The target is Exosporium protein C, from Bacillaceae.

Target sequence: MAQIVSYNASVPTNFNDSISRTVPTTQIILAEFGLTIPTIDTDVVLSGSVGLRSALGAPDVLFRVLRDSSVIASTISSPLAILEFRNIPLSFVDRNVTTVFHVYRLTAQLSTSSITTNATVVGPVSLIGNAIQD

Starting minibinder sequence: HYSPEFNRRAKRWLRSFVRNAGFLRDEEAFGSDQRRDLLRLIDSDDFDYDEVVRRLSGVRSDRFQRYFSQFLRAMRRRLNQ

The two are predicted to dock like this:
Amino acid sequence: MAQIVSYNASVPTNFNDSISRTVPTTQIILAEFGLTIPTIDTDVVLSGSVGLRSALGAPDVLFRVLRDSSVIASTISSPLAILEFRNIPLSFVDRNVTTVFHVYRLTAQLSTSSITTNATVVGPVSLIGNAIQD
Amino acid sequence: HYSPEFNRRAKRWLRSFVRNAGFLRDEEAFGSDQRRDLLRLIDSDDFDYDEVVRRLSGVRSDRFQRYFSQFLRAMRRRLNQ
């Protein structure tokens, strides 16, 4: 029987239009938490969301989840229409995570080098980790 | 007073925390020299659990202390079973 053996979350905001963070061409950290993995044979189920708005242009936004120094997941949002709000759902499984302590981070950056396009994280923003031993 | 088994397990847990806490990028509060000194102390034959916990509890960063307190609760719960 699968059991949740550890849990943590980072939830800067649960609400749309509640923050304003411009997404740069370099990496920014949207959410992060430490997670203790007490047992072997443990997977981490990651979920979350990021609310984005475009002001000008139609930029692609690259999202990554890192465990410590390693990228363990990534996704790209399709180009946003001008002034579009889009909520990007996140669902990933990080398999066979070693004991004992790890740091998970959700990051964003523009996938192009153009400074004339922009996207803004406006909320919601969350990253949730459930460590499950089966 | 801590048993040899407790100390062995605690070393492993504290080492993992100290290594990975560097990814929190809090160099002013918990820099590379401090991390290196703690790892040396953790790996010492003269390991002193209370001293390592005391030093980590003294790190002057609210963000660091939030993660450390969560970790410490989890470690104590697991190691005291």

Every structure and effect described here comes from a computer prediction, not a measurement.

The first candidate makes the replacement F71→Q in the binder's helix 4. The starting design has no reliable placement on the target, so F71 has no assignable partners. The predicted binding call is a loss. The variant is also unplaced, leaving no contacts to explain the result, and the starting design remains the best so far, the incumbent.

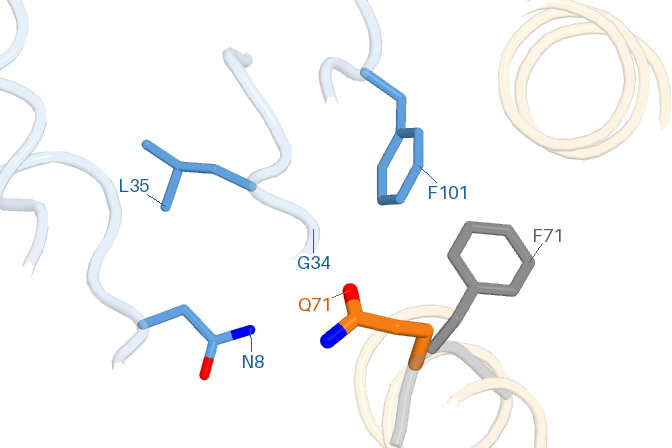
F71→Q near target N8, G34, L35 and F101, with the old side chain gray, the new one orange and target residues blue. The close-ups each come from a single predicted structure, whose polar contacts are dashed; the text counts only contacts that most of the models share.

Next comes L24→W, at a binder loop position whose partners are equally uncertain. This variant is predicted to bind the target worse. It too lacks a dependable pose, so the cause is unclear.

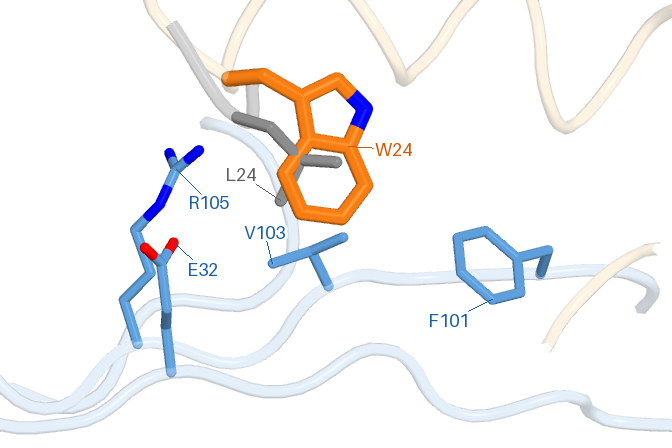
L24→W with target E32, F101, V103 and R105.

R78→H replaces a helix 4 arginine, again without known partners. With this replacement, the modelled interaction is greatly reinforced, and the candidate becomes the incumbent. The binder now has a defined position, with H78 grazing target P38. A compact, mostly neutral ring may suit that spot better than a long cation, though so light a contact hardly explains the gain.

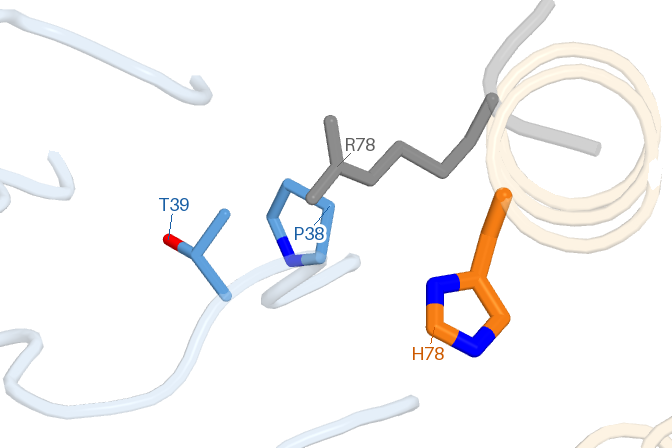
R78→H with target P38 and T39.

The following candidate combines N20→Y, L24→I and F71→Q. Binder N20 rests against target D68 and F101 and hydrogen-bonds to the latter's backbone. Binder L24 meets target V103, and binder F71 covers target V100 and F101. The variant shows sharply reduced predicted binding. No trustworthy pose remains, and the blame cannot be divided from this result alone.

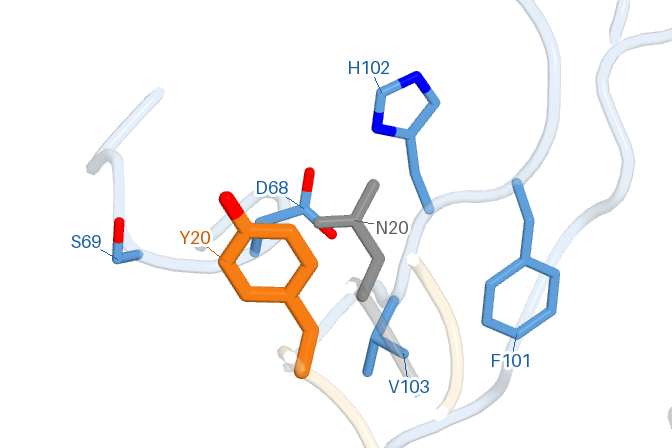
N20→Y with target D68, S69, F101 and V103.

N20→Y is then tried alone, replacing the amide that bonds to the backbone of target F101. The computed call is a large loss. The binder no longer settles on the target, plausibly because tyrosine is too bulky and cannot reproduce asparagine's close backbone hydrogen bond.

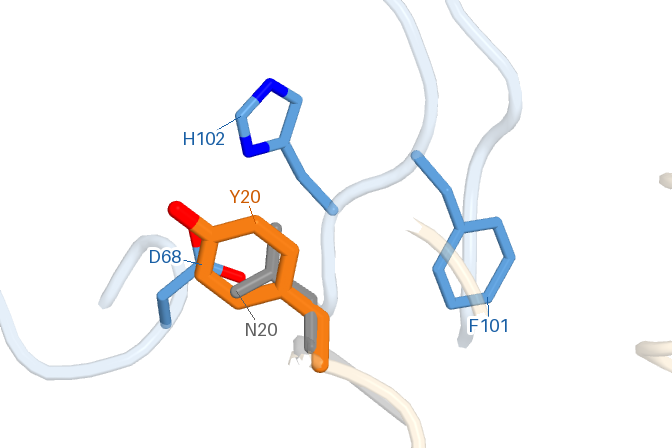
N20→Y with target D68, F101 and H102.

R66→T, Q70→S and H78→L all alter helix 4. Binder R66 has no consistent partner, Q70 hydrogen-bonds to target N8, and H78 brushes target P38. This variant is expected to bind far worse. Its placement becomes uncertain. Serine may be too short to reach target N8, or the histidine may be missed, but neither effect is isolated.

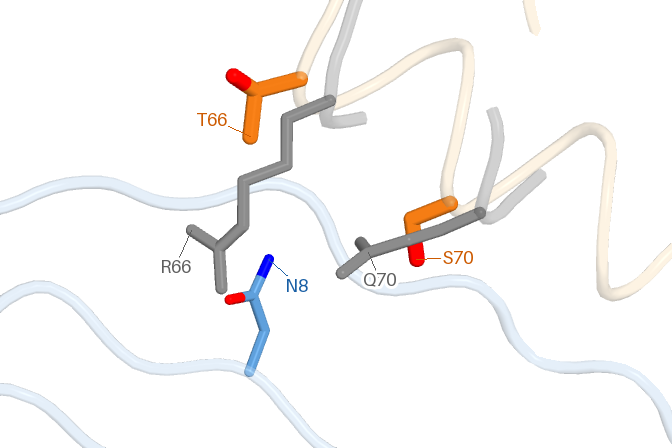
Q70→S and R66→T with target N8.

Another candidate joins W13→I and F23→N in helix 1 with L24→V in the loop. Binder W13 lies against target P38 and V100, F23 spans target D68, S69, V103 and R105, and L24 also touches target V103. Together, the replacements severely undermine the predicted interaction. No clear pose survives. Each side chain shrinks, so lost packing is a reasonable guess.

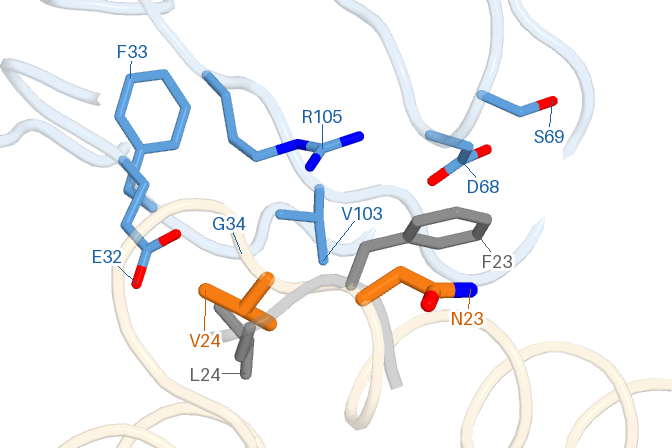
F23→N and L24→V with target E32, D68, S69, V103 and R105.

F23→Q changes only the ring lying across target D68, S69, V103 and R105. The variant shows much weaker modelled binding. It cannot be placed with confidence, which suggests that a flexible polar amide is a poor substitute for a flat face against the target's valine and the hydrocarbon stem of its arginine.

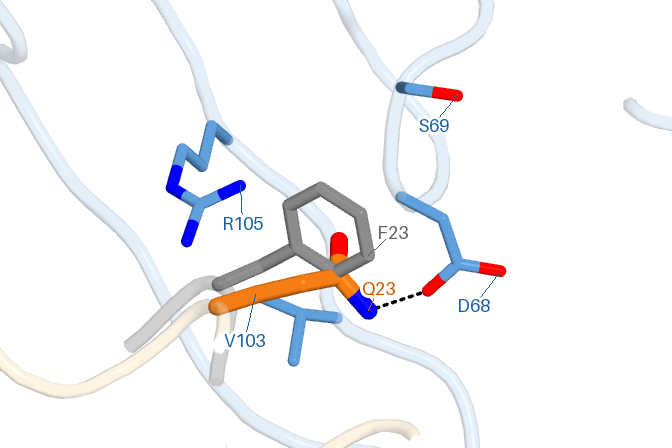
F23→Q with target D68, S69, V103 and R105.

L24→F puts a ring where the binder's leucine leans on target V103. The predicted call is a heavy loss. F24 only skims target E32, which binder Y67 now packs against and hydrogen-bonds to. Meanwhile, binder W13, N20 and F71 lose their packing against target P38, F101 and V100, respectively. The larger side chain seems to shift the binder, with costs well beyond its loop.

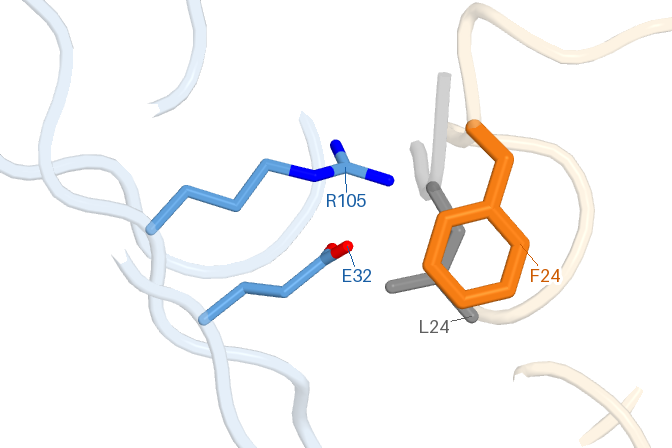
L24→F with target E32 and R105.

F71→Q returns, now on the incumbent carrying H78, where binder F71 sits against target V100 and F101. The variant is predicted to bind far worse. Its pose is unresolved, probably because glutamine covers this greasy patch poorly and its amide is costly to take out of water.

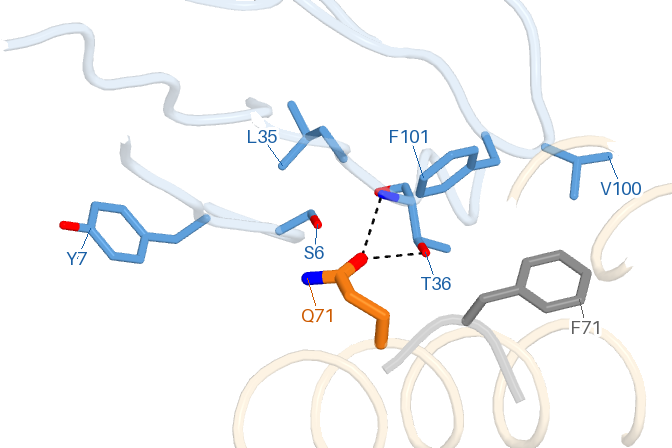
F71→Q with target L35, T36, V100 and F101.

R25→Y, R63→L and R66→L exchange binder arginines for uncharged residues. R25, in the loop, touches target I29, bonds through its backbone to target E32 and sits near the like charge of target R105. R63 forms a salt bridge with target E32, while R66 has no lasting contact. The modelled interaction is badly undermined, and the pose is lost. Giving up the salt bridge may outweigh any relief from repulsion, although the individual effects are unknown.

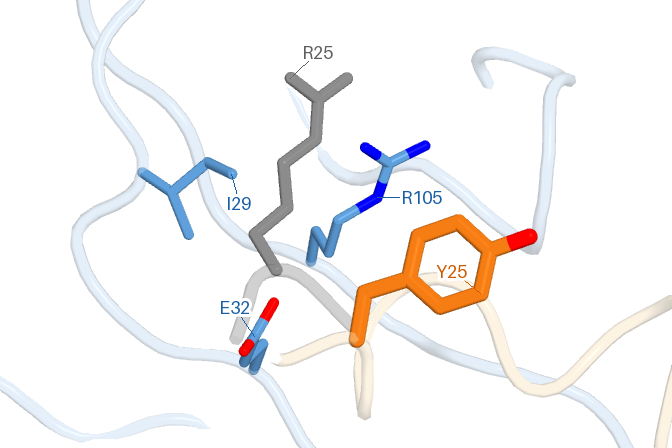
R25→Y with target I29, E32 and R105.

N20→M, R25→M and F71→W come next. Binder N20 contacts target D68 and F101, R25 contacts target I29 and E32, and F71 contacts target V100 and F101. The variant shows greatly reduced computed binding, with no convincing placement. Methionine cannot make N20's side-chain hydrogen bond and tryptophan may crowd its neighbours, but any of the replacements could be responsible.

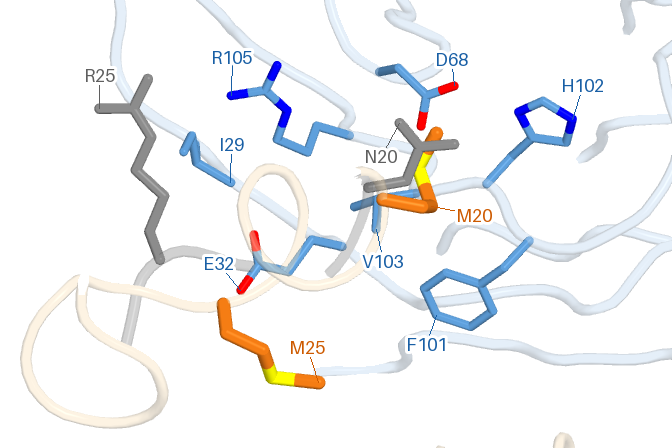
N20→M and R25→M with target I29, E32, D68 and F101.

F23→W enlarges the ring that covers target D68, S69, V103 and R105. The predicted binding call is a large loss. W23 keeps target V103 and R105 but gives up the target loop residues D68 and S69. Aromatic character alone is apparently insufficient, and phenylalanine's shape may be what lets it reach both strand and loop.

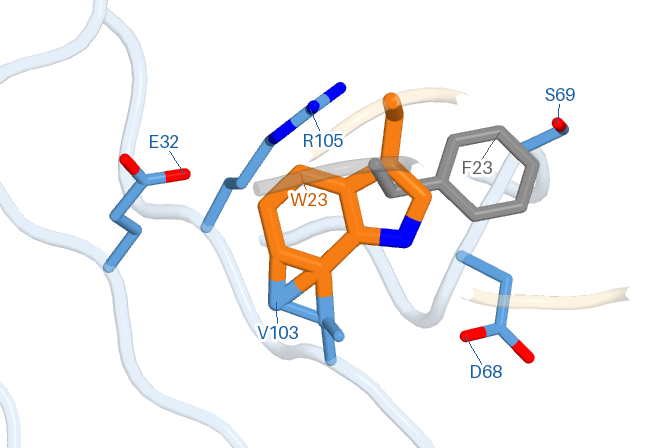
F23→W with target D68, S69, V103 and R105.

R12→K keeps the positive charge of a helix 1 residue that hydrogen-bonds to target T99. This variant is expected to bind worse. K12 makes only glancing contact with target T99 and V100, although binder H78 settles more fully onto target P38. Lysine probably lacks the reach or geometry to preserve arginine's hydrogen bond.

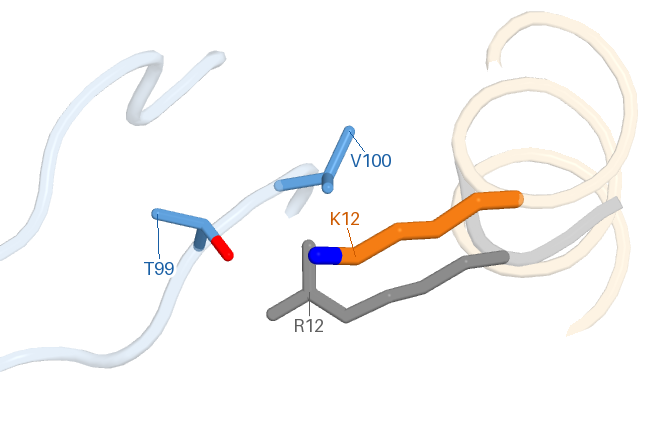
R12→K with target T99 and V100.

A74→G removes a helix 4 methyl group that just reaches target T36. The predicted interaction is strongly undermined, and the binder has no dependable position. That faint contact seems too small to explain so much. Glycine's tendency to loosen helices may contribute.

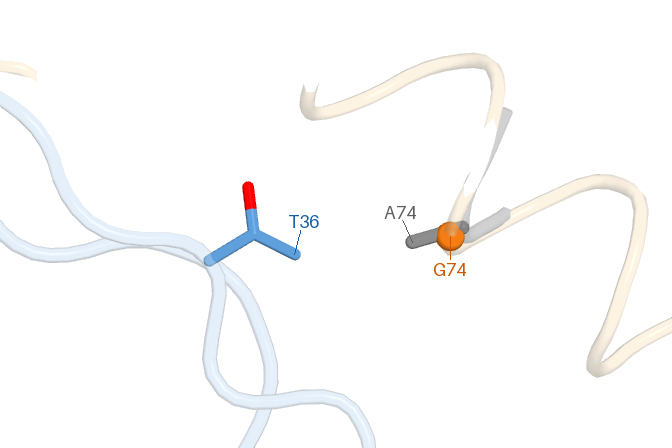
A74→G with target T36.

R9→Q, L24→I and A74→I are made on an incumbent that still carries only R78→H. Binder R9, in helix 1, has no regular partner, L24 rests on target V103, and A74 grazes target T36. The variant shows greatly improved predicted binding and becomes the incumbent, with all three replacements carried forward.

Binder Q9 still lacks a partner, I24 lightly touches target E32 and V103, and I74 packs against target T36. Binder Y67, F71 and H78 gain packing against target E32, T36 and P38, respectively, while N20 loses its packing against target F101 but keeps the hydrogen bond. Isoleucine at 74 may fill spare room and help seat helix 4, but the credit belongs to the combination.

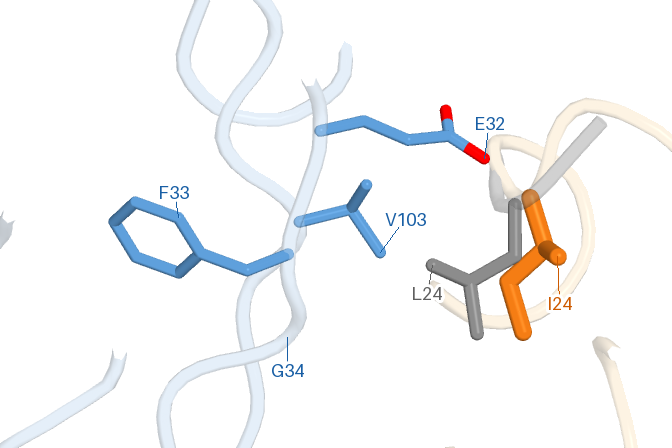
L24→I with target E32, F33, G34 and V103.

H78→I replaces the binder ring now resting on target P38. The computed call is a large loss, and the pose becomes unreliable. Since arginine also fares poorly here, as does leucine in a combination, histidine's flat shape or hydrogen-bonding ability may supply something that neither a long cation nor hydrophobic bulk can.

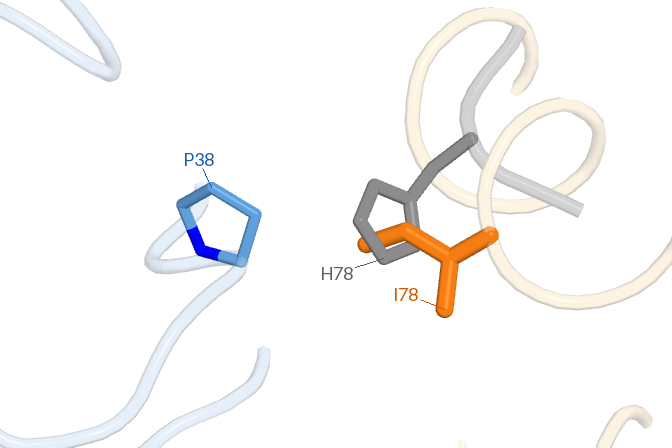
H78→I with target P38.

F23→Q is revisited on the current incumbent, where the ring still spans target D68, S69, V103 and R105. The variant is predicted to bind much worse. Q23 retains only target D68, and binder R25 slips off target I29, although N20 regains packing against target F101. A pose survives this time, and it supports the inference that glutamine cannot cover the surface phenylalanine does.

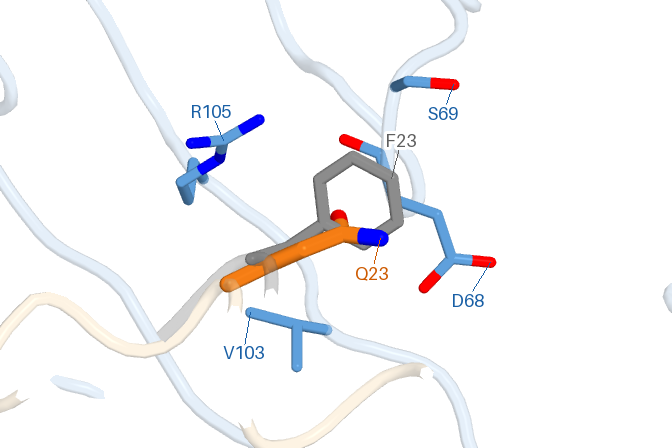
F23→Q with target D68, S69, V103 and R105.

Y67→L alters a helix 4 tyrosine that lies along target E32, F33 and G34 and hydrogen-bonds to both the side chain and backbone of E32. The modelled interaction is severely undermined. L67 packs against target F33 and V103 without those bonds. Binder F23 loses target R105, and R25 leaves both target I29 and the like charge of target R21. Tyrosine's ring and hydroxyl likely hold this region in register in a way leucine cannot.

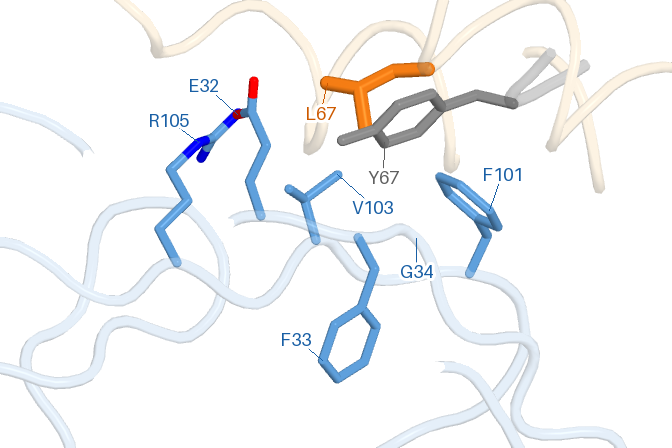
Y67→L with target E32, F33, G34 and V103.

The best design overall carries R9→Q, L24→I, A74→I and R78→H. It has a confidently modelled interface and is predicted to bind far better than the starting design.

Final sequence: HYSPEFNRQAKRWLRSFVRNAGFIRDEEAFGSDQRRDLLRLIDSDDFDYDEVVRRLSGVRSDRFQRYFSQFLRIMRRHLNQ

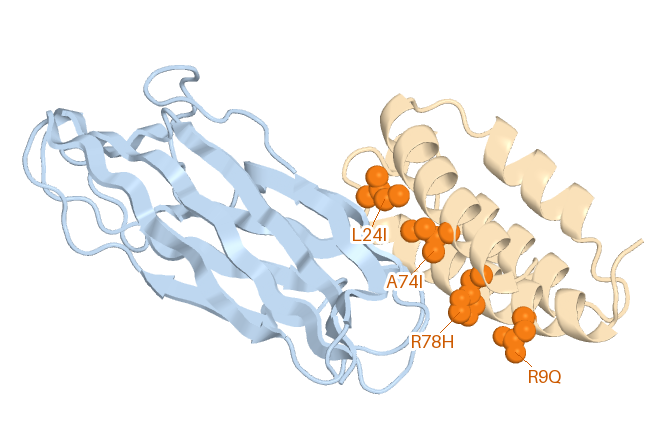
The final complex, with the target pale blue, the binder pale orange and side chains that differ from the start as orange spheres.

The predictions favor a binder that lays helices 1 and 4 across the target's strands and neighbouring loops. On helix 1, they prefer phenylalanine at 23 to span target D68, S69, V103 and R105, asparagine at 20 to bond to the backbone of target F101, and arginine at 12 to reach target T99. Binder W13, S16 and F17 add packing around target V100 and F101, though none is tested alone.

On helix 4, they favor tyrosine at 67 for hydrogen bonds to target E32, phenylalanine at 71 against target T36 and F101, and histidine at 78 on target P38. Isoleucine at 74, against target T36, is supported only together with binder I24 and Q9. The polar links from binder R25 and R63 to target E32, and from Q70 to target N8, look worth keeping, with the caveat that they are changed only in groups.

The predictions discourage swapping the binder's phenylalanines at 23 and 71 for polar amides, adding bulkier rings at 20, 23 or 24, placing glycine at 74, and substituting aliphatic side chains at 67 or 78. This surface appears to reward close fit and well-placed hydrogen bonds more than size or greasiness alone.